Engineer: The starting design is a 76-residue minibinder against ATP synthase subunit delta from the Bacteroidota/Chlorobiota group, or possibly one domain of it.

Target: MKVSAASLRYAKAWLGSVDSSKHAVLLEDVESVLSTLKESRELGLFIGSPIHENKVKMSVLKEIFESHVSADMMGLIELLVQKNRTGLLQDVCLAVKKQIRDDQGILDVFIDSSTPLSDEVLRSMISSLEKVTSKNVDPTLKVDELLIGGVRIQMGDQVIDGTLKAQLETLRSQLSHTV

Starting design: MEGALRKVSEAIEKAKSVDERALIMLKIIRARLKLEGRLIESEIQTLRDFAEYYRDKDPKLSRMMLELVAEVEKEQ

The predicted pose of the binder on its target:
Amino acid sequence: MKVSAASLRYAKAWLGSVDSSKHAVLLEDVESVLSTLKESRELGLFIGSPIHENKVKMSVLKEIFESHVSADMMGLIELLVQKNRTGLLQDVCLAVKKQIRDDQGILDVFIDSSTPLSDEVLRSMISSLEKVTSKNVDPTLKVDELLIGGVRIQMGDQVIDGTLKAQLETLRSQLSHTV
Amino acid sequence: MEGALRKVSEAIEKAKSVDERALIMLKIIRARLKLEGRLIESEIQTLRDFAEYYRDKDPKLSRMMLELVAEVEKEQ
Repeated sequence: MKVSAASLRYAKAWLGSVDSSKHAVLLEDVESVLSTLKESRELGLFIGSPIHENKVKMSVLKEIFESHVSADMMGLIELLVQKNRTGLLQDVCLAVKKQIRDDQGILDVFIDSSTPLSDEVLRSMISSLEKVTSKNVDPTLKVDELLIGGVRIQMGDQVIDGTLKAQLETLRSQLSHTV
Repeated sequence: MEGALRKVSEAIEKAKSVDERALIMLKIIRARLKLEGRLIESEIQTLRDFAEYYRDKDPKLSRMMLELVAEVEKEQ
């Protein structure tokens, strides 16, 4: 996933201000916020709209989240309101999630395929990716019958199309063999 | 605006047992009414759209949303 430079800066500064022992709680908070934004288009439109004053946005966000997330997460939300950056909330949360998962050695991989992958093929692909990256791969699968070329793999900013075998070999040659 | 605030609070209580998306939308409406004393036309239309969605799924919540619209339009 790719997020703006501003969102990365907010995520980095915020994570640096919170003790690393709290990262598991922060990950839960981020998932809660992302889930709420996914379920309510109205909330996303509201906080992204420039016509609402910051105190109105603050009141809404406290009403929704203050009793459901940690004080640290609420503090991040309040900072975004104060900086007039609530439109970045989703992207900042995605950046925080990525950084915490990176620190845990987890690599998020998104796989689109034209037909469902068998469990055996999926496990082999995950094993190969884990060997090359030295990370724990967490796959998200989607079947897209309109996909030309069979399989598409996304790891961070890289998107690779083509046959699964060719994609894994291309990825392997692109990554360092010194790790 | 006290009438609209009472009606939205009642709708929020009903929505707690029905649907999280409706609950969130109604909390946005309540905060807007509390702080600005009025709704813009797009917010009123959102209430109407939600009321239509629930007409067959939860008629009581649907009626509460429409009564809220009527109260807001009368007070504005």

How does the binder sit?

Analyst: Its second helix supplies most of the interface. Binder I24, I28 and A31 cover a largely hydrophobic patch that includes target L43, F46, V60 and I64, while binder R32 and L35 reach toward the target's H52 loop and the helix after it. Binder R21 and R30 form salt bridges with target E42 and E63, respectively. These structures and the effect of every edit are computed predictions, not measurements.

Engineer: Binder E20, on the second helix, has no steady contact with the target. What does E20R do?

Analyst: The candidate ranks better than the start and becomes the baseline. R20 forms a salt bridge with target E39 and a hydrogen bond to target T36. Replacing a negative charge near a target glutamate with a group that can bond to it probably explains the gain.

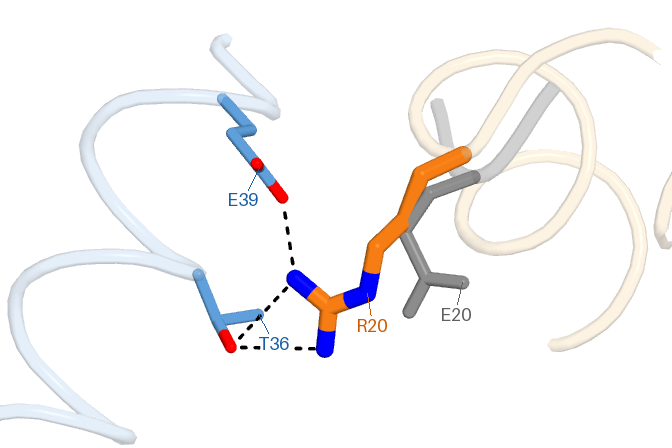
Binder edit E20R, with the old side chain in gray, the new one in orange and target T36 and E39 in blue. In every panel, a dashed line is a polar contact in that particular model; the text counts only contacts that most of the models share.

Engineer: Binder I28 sits mid-helix against target E42, L43, F46 and V60. How does I28N fare?

Analyst: It ranks far worse, so I28 stays. The prediction cannot place the binder reliably, which leaves no new contacts to read. Asparagine is close to isoleucine in size, but its amide would probably give up water in this greasy patch without finding hydrogen bond partners.

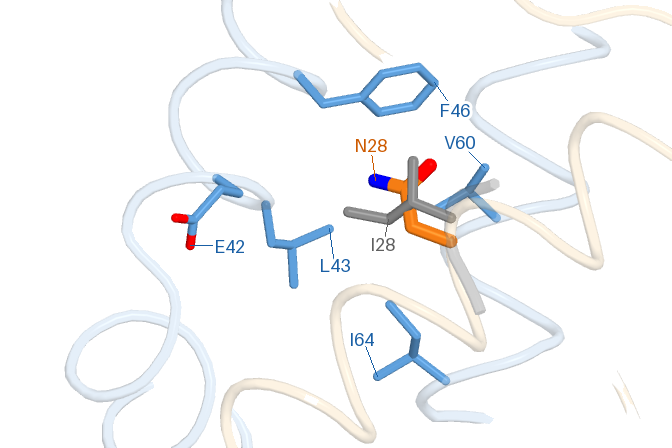
Binder edit I28N with target E42, L43, F46, V60 and I64.

Engineer: What about R21H, at the second-helix arginine that pairs with target E42?

Analyst: That candidate ranks worse than the baseline. H21 only grazes target E39, and the salt bridge is gone. Histidine is shorter and mostly neutral, so it likely lacks both the reach and the charge for that pairing.

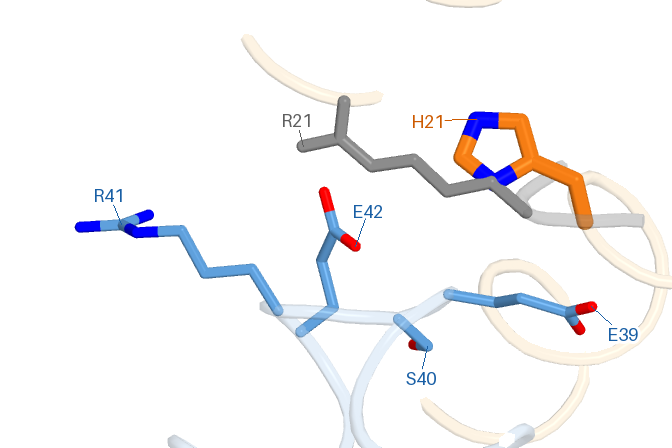
Binder edit R21H beside target E39, S40, R41 and E42.

Engineer: And if R21K puts lysine in place of that same partner of target E42?

Analyst: It also ranks worse. K21 makes only faint contact with target E39 and E42, and binder R32 loses its contact with target F46. Positive charge alone seems insufficient. Arginine's longer reach and forked guanidinium group may be what allow the bridge.

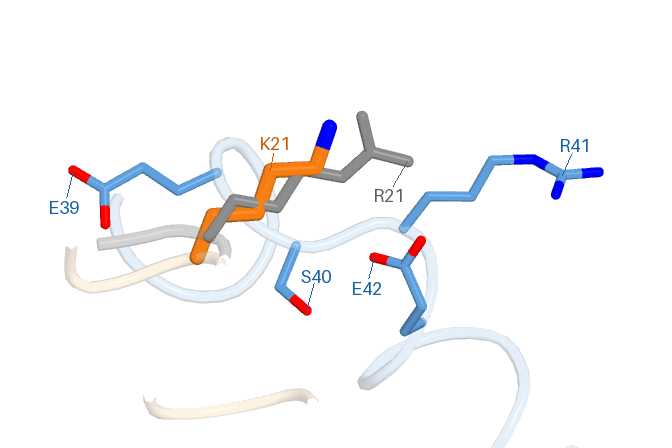
Binder edit R21K beside target E39, S40, R41 and E42.

Engineer: Binder K27, also on the second helix, lies against target E63. Does K27R change the ranking?

Analyst: Yes, the candidate ranks worse, and the edit is dropped. R27 rests on target E63 much as lysine does, without gaining a salt bridge. The contacts don't explain the decline.

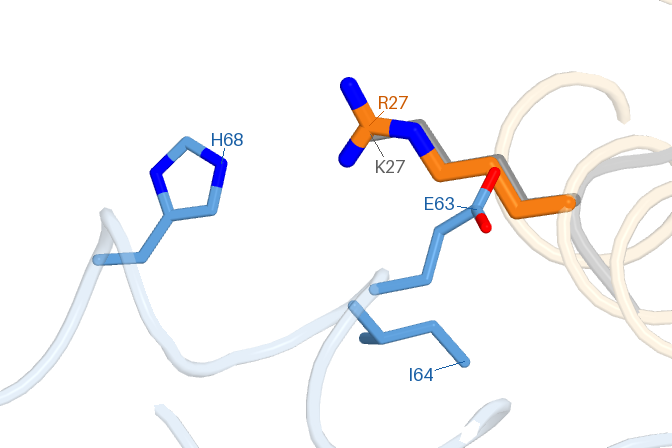
Binder edit K27R with target E63, I64 and H68.

Engineer: On the binder's third helix, T46 just brushes target E42. What happens with T46Y?

Analyst: Tyrosine ranks worse, so threonine stays. Y46 makes only glancing contact with target L45. Elsewhere, binder I24 gains contact with target L43 while binder I28 loses target E42. The bulky ring may shift the main helix's fit while adding little of its own.

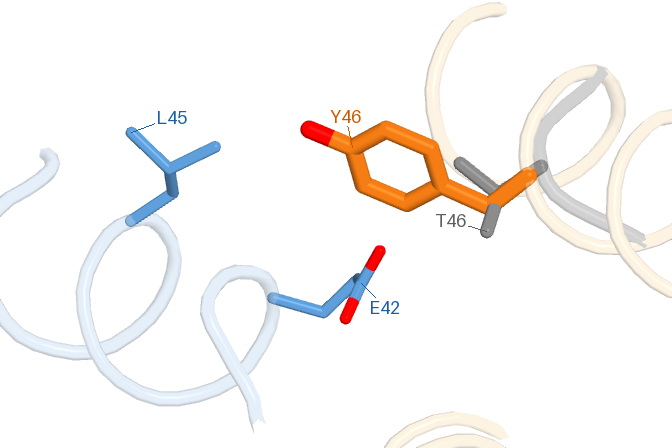
Binder edit T46Y near target E42 and L45.

Engineer: Back at binder R21 and its bridge to target E42, how does R21Y compare?

Analyst: It ranks far worse, and no dependable bound arrangement emerges. Tyrosine removes the charge and puts a rigid ring where a flexible chain was. That may be harder to accommodate than histidine or lysine, though there are no contacts to confirm it.

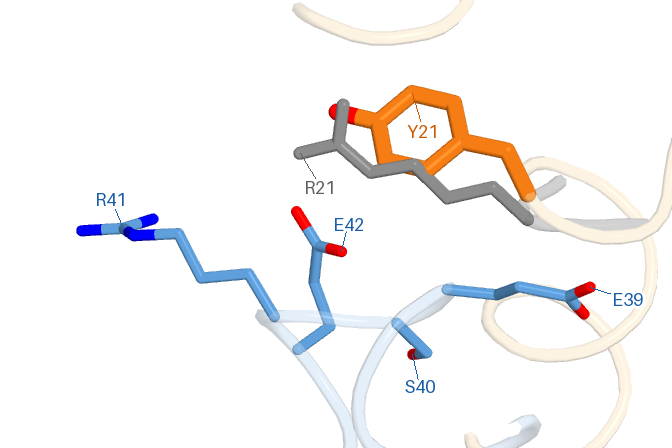
Binder edit R21Y beside target E39, S40, R41 and E42.

Engineer: K27N swaps the binder lysine lying along target E63 for asparagine. Where does that land?

Analyst: This one ranks worse than the baseline. N27 hardly reaches target V60 and E63. A short polar side chain probably cannot replace the surface that lysine's hydrocarbon stem provides.

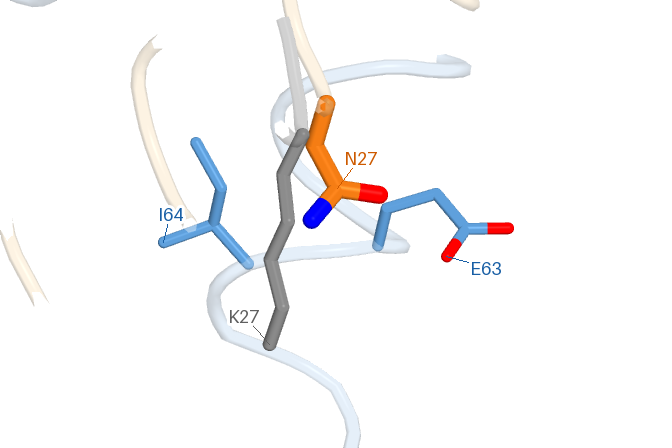
Binder edit K27N with target E63 and I64.

Engineer: Binder F50 leans on target E42 from the third helix. What does F50Y do?

Analyst: The candidate ranks worse, and F50 is kept. Y50 holds the contact with target E42 and adds a hydrogen bond to it, so the contacts alone don't account for the result. Perhaps the bond fails to repay the cost of taking water away from the hydroxyl and the carboxylate.

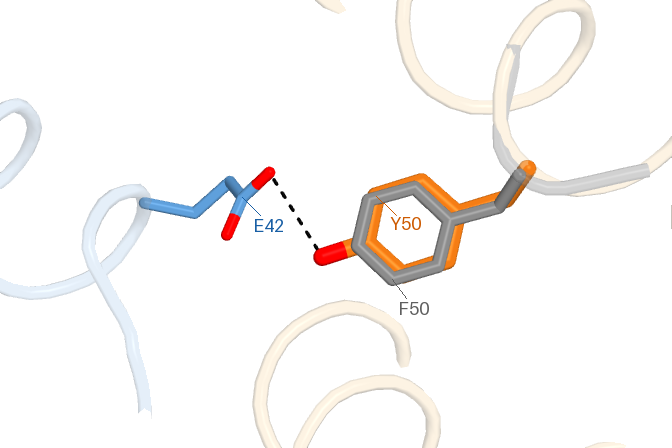
Binder edit F50Y against target E42.

Engineer: How about R21Q, which gives the binder a neutral amide in place of the arginine bridging to target E42?

Analyst: Glutamine ranks worse. Q21 merely skims target E39. Binder I28 also loses target F46, and binder R32 loses both target F46 and H52. With histidine, lysine, tyrosine and glutamine all falling short, the arginine bridge probably helps seat the helix.

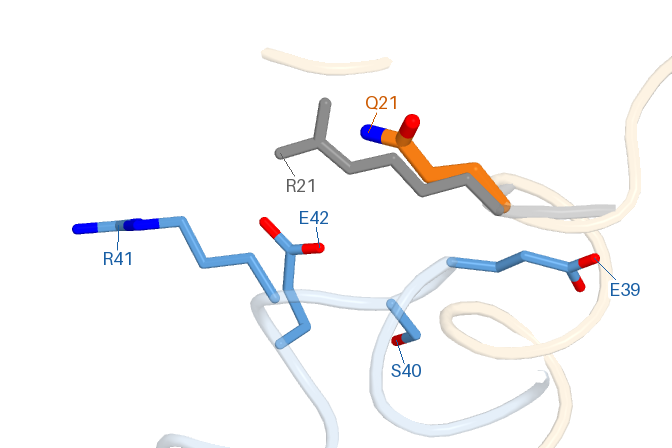
Binder edit R21Q beside target E39, S40, R41 and E42.

Engineer: The baseline still has K27 against target E63. What comes of K27I?

Analyst: It ranks better, so the baseline now carries E20R and K27I. I27 keeps the contact with target E63, and binder I24 gains one with target I64, although binder R20 loses its hydrogen bond to target T36 and binder R32 loses target F46. Since arginine and asparagine both do worse than lysine, this position seems to favor compact hydrocarbon over charged or polar groups, even beside a glutamate.

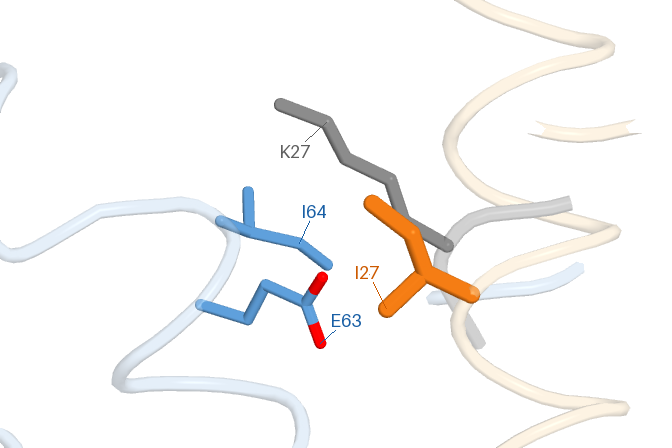
Binder edit K27I with target E63 and I64.

Engineer: Binder T46 has only that light touch on target E42. What is the effect of T46K?

Analyst: The ranking is about the same, and the edit is not carried forward. K46 settles against target E42 but forms no salt bridge. A flexible lysine may fit this edge more easily than tyrosine does, without adding anything useful.

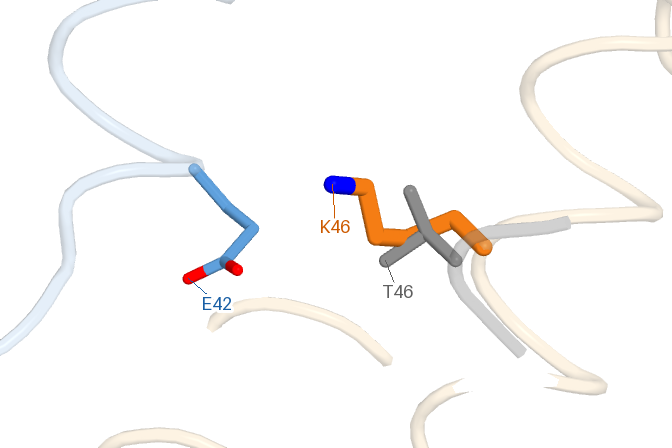
Binder edit T46K near target E42.

Engineer: Binder R32, on the second helix, rests against H52 in the target's loop. How does R32I do?

Analyst: The candidate ranks better, and R32I joins E20R and K27I in the baseline. I32 contacts both target F46 and H52. Binder E36 now lies against target H52 and hydrogen bonds to it, and binder R20 regains its bond to target T36. A smaller hydrophobic side chain probably suits the two rings and lets the neighboring binder residues approach the loop.

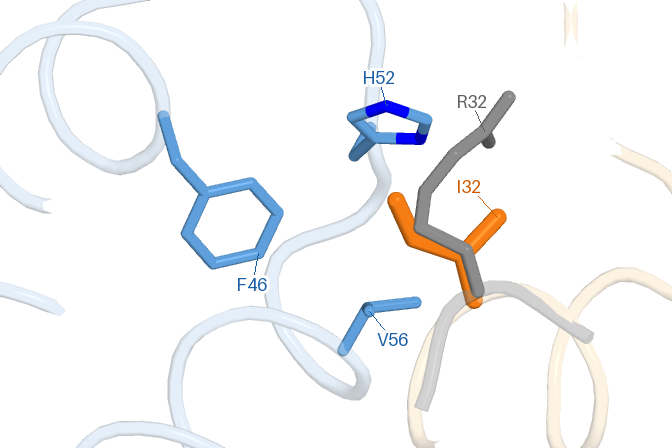
Binder edit R32I with target F46, H52 and V56.

Engineer: A turn further along, binder L35 touches target K55 and V56. What about L35M?

Analyst: It comes out roughly level with the baseline, so leucine stays. M35 keeps both contacts and also reaches target S59. Either hydrophobic side chain seems adequate, and methionine's greater flexibility may offset its extra contact.

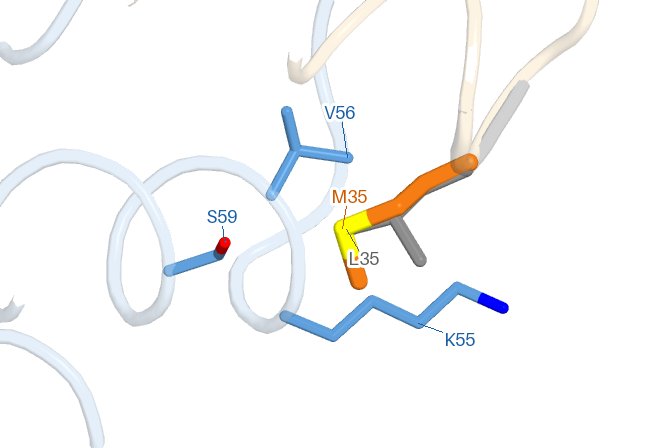
Binder edit L35M with target K55, V56 and S59.

Engineer: Next door, binder E36 touches target H52 and V56 and hydrogen bonds to H52 and the backbone of target E53, while sitting near E53's negative charge. What does E36L do?

Analyst: It ranks far worse, and E36 is retained. L36 finds no lasting contact, and binder E43 on the third helix loses its own hydrogen bond to target H52. Leucine cannot make the glutamate's bonds, and this polar network apparently matters much more than any repulsion from the nearby charge.

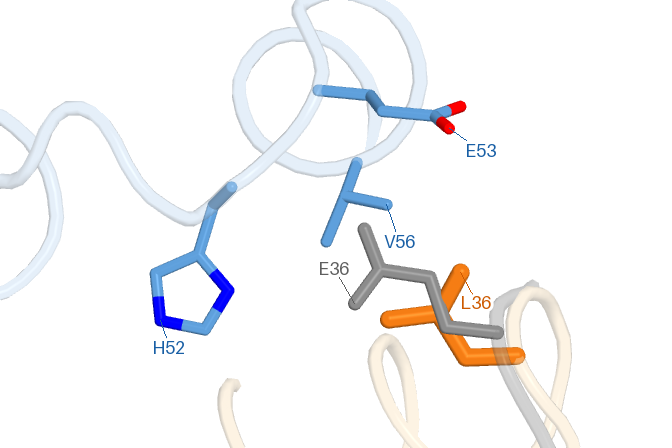
Binder edit E36L with target H52, E53 and V56.

Engineer: Binder R30 forms a salt bridge from the second helix to target E63. How does R30S compare?

Analyst: The ranking barely moves, and the baseline keeps R30. S30 has no stable contact with the target, while binder I40 picks up one with target I51. Either the bridge contributes little, as is common for ion pairs open to water, or the new contact makes up for it.

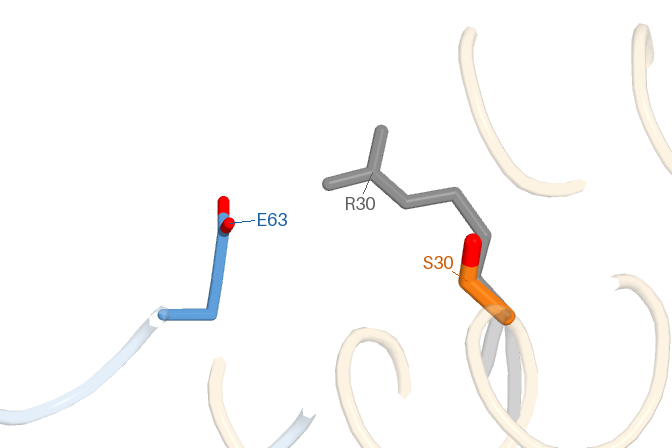
Binder edit R30S near target E63.

Engineer: Binder R20 hydrogen bonds to target T36 and lies against target E39, forming a salt bridge with it. What happens with R20H?

Analyst: The two rank about equally, so R20 remains. H20 rests on target E39 and hydrogen bonds to it, without the salt bridge or the bond to target T36. This suggests that the gain from E20R comes from removing the acid and giving target E39 a polar partner, which need not be arginine.

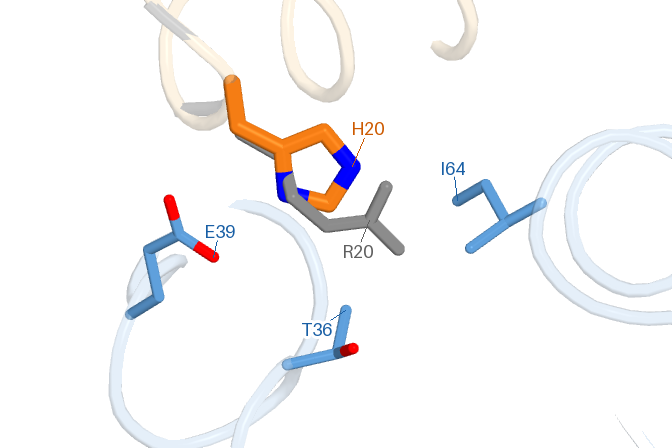
Binder edit R20H with target T36, E39 and I64.

Engineer: Which candidate is best overall?

Analyst: The one carrying E20R, K27I and R32I. It ranks far better than the start, and its interface is predicted with confidence.

Its sequence: MEGALRKVSEAIEKAKSVDRRALIMLIIIRAILKLEGRLIESEIQTLRDFAEYYRDKDPKLSRMMLELVAEVEKEQ

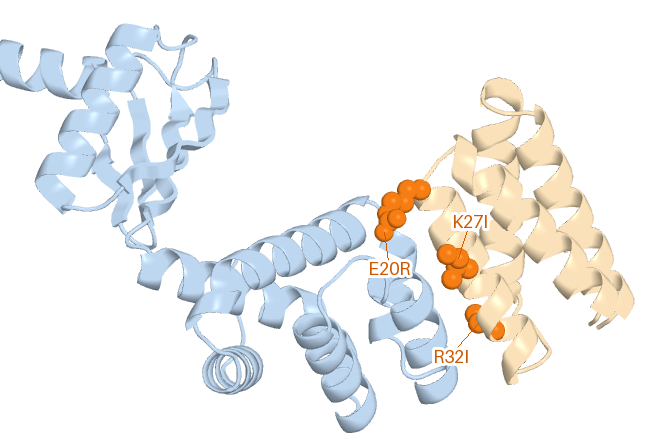
The whole final complex, with the target in pale blue, the binder in pale orange and the side chains that differ from the start as orange spheres.

Engineer: So what does this target want from a binder?

Analyst: The predictions favor a helix with a hydrophobic stripe and polar anchors at both ends. Binder I24, I27, I28 and I32 form the stripe over target L43, F46, V60 and I64, and leucine or methionine at binder position 35 extends it to target K55 and V56. Isoleucine outranks the polar or charged alternatives at binder positions 27, 28 and 32, and asparagine at 28 is especially one to avoid.

At one end, the predictions favor arginine at binder position 21 for target E42, where even lysine falls short, and a hydrogen bond donor at binder position 20 instead of an acid facing target E39. At the other, they favor binder E36, which bonds to the target's H52 loop together with binder E43, and they strongly disfavor leucine in its place. Binder R30's salt bridge appears dispensable. On the binder's third helix, position 46 accepts threonine or lysine and position 50 does better as phenylalanine, with tyrosine best avoided at both.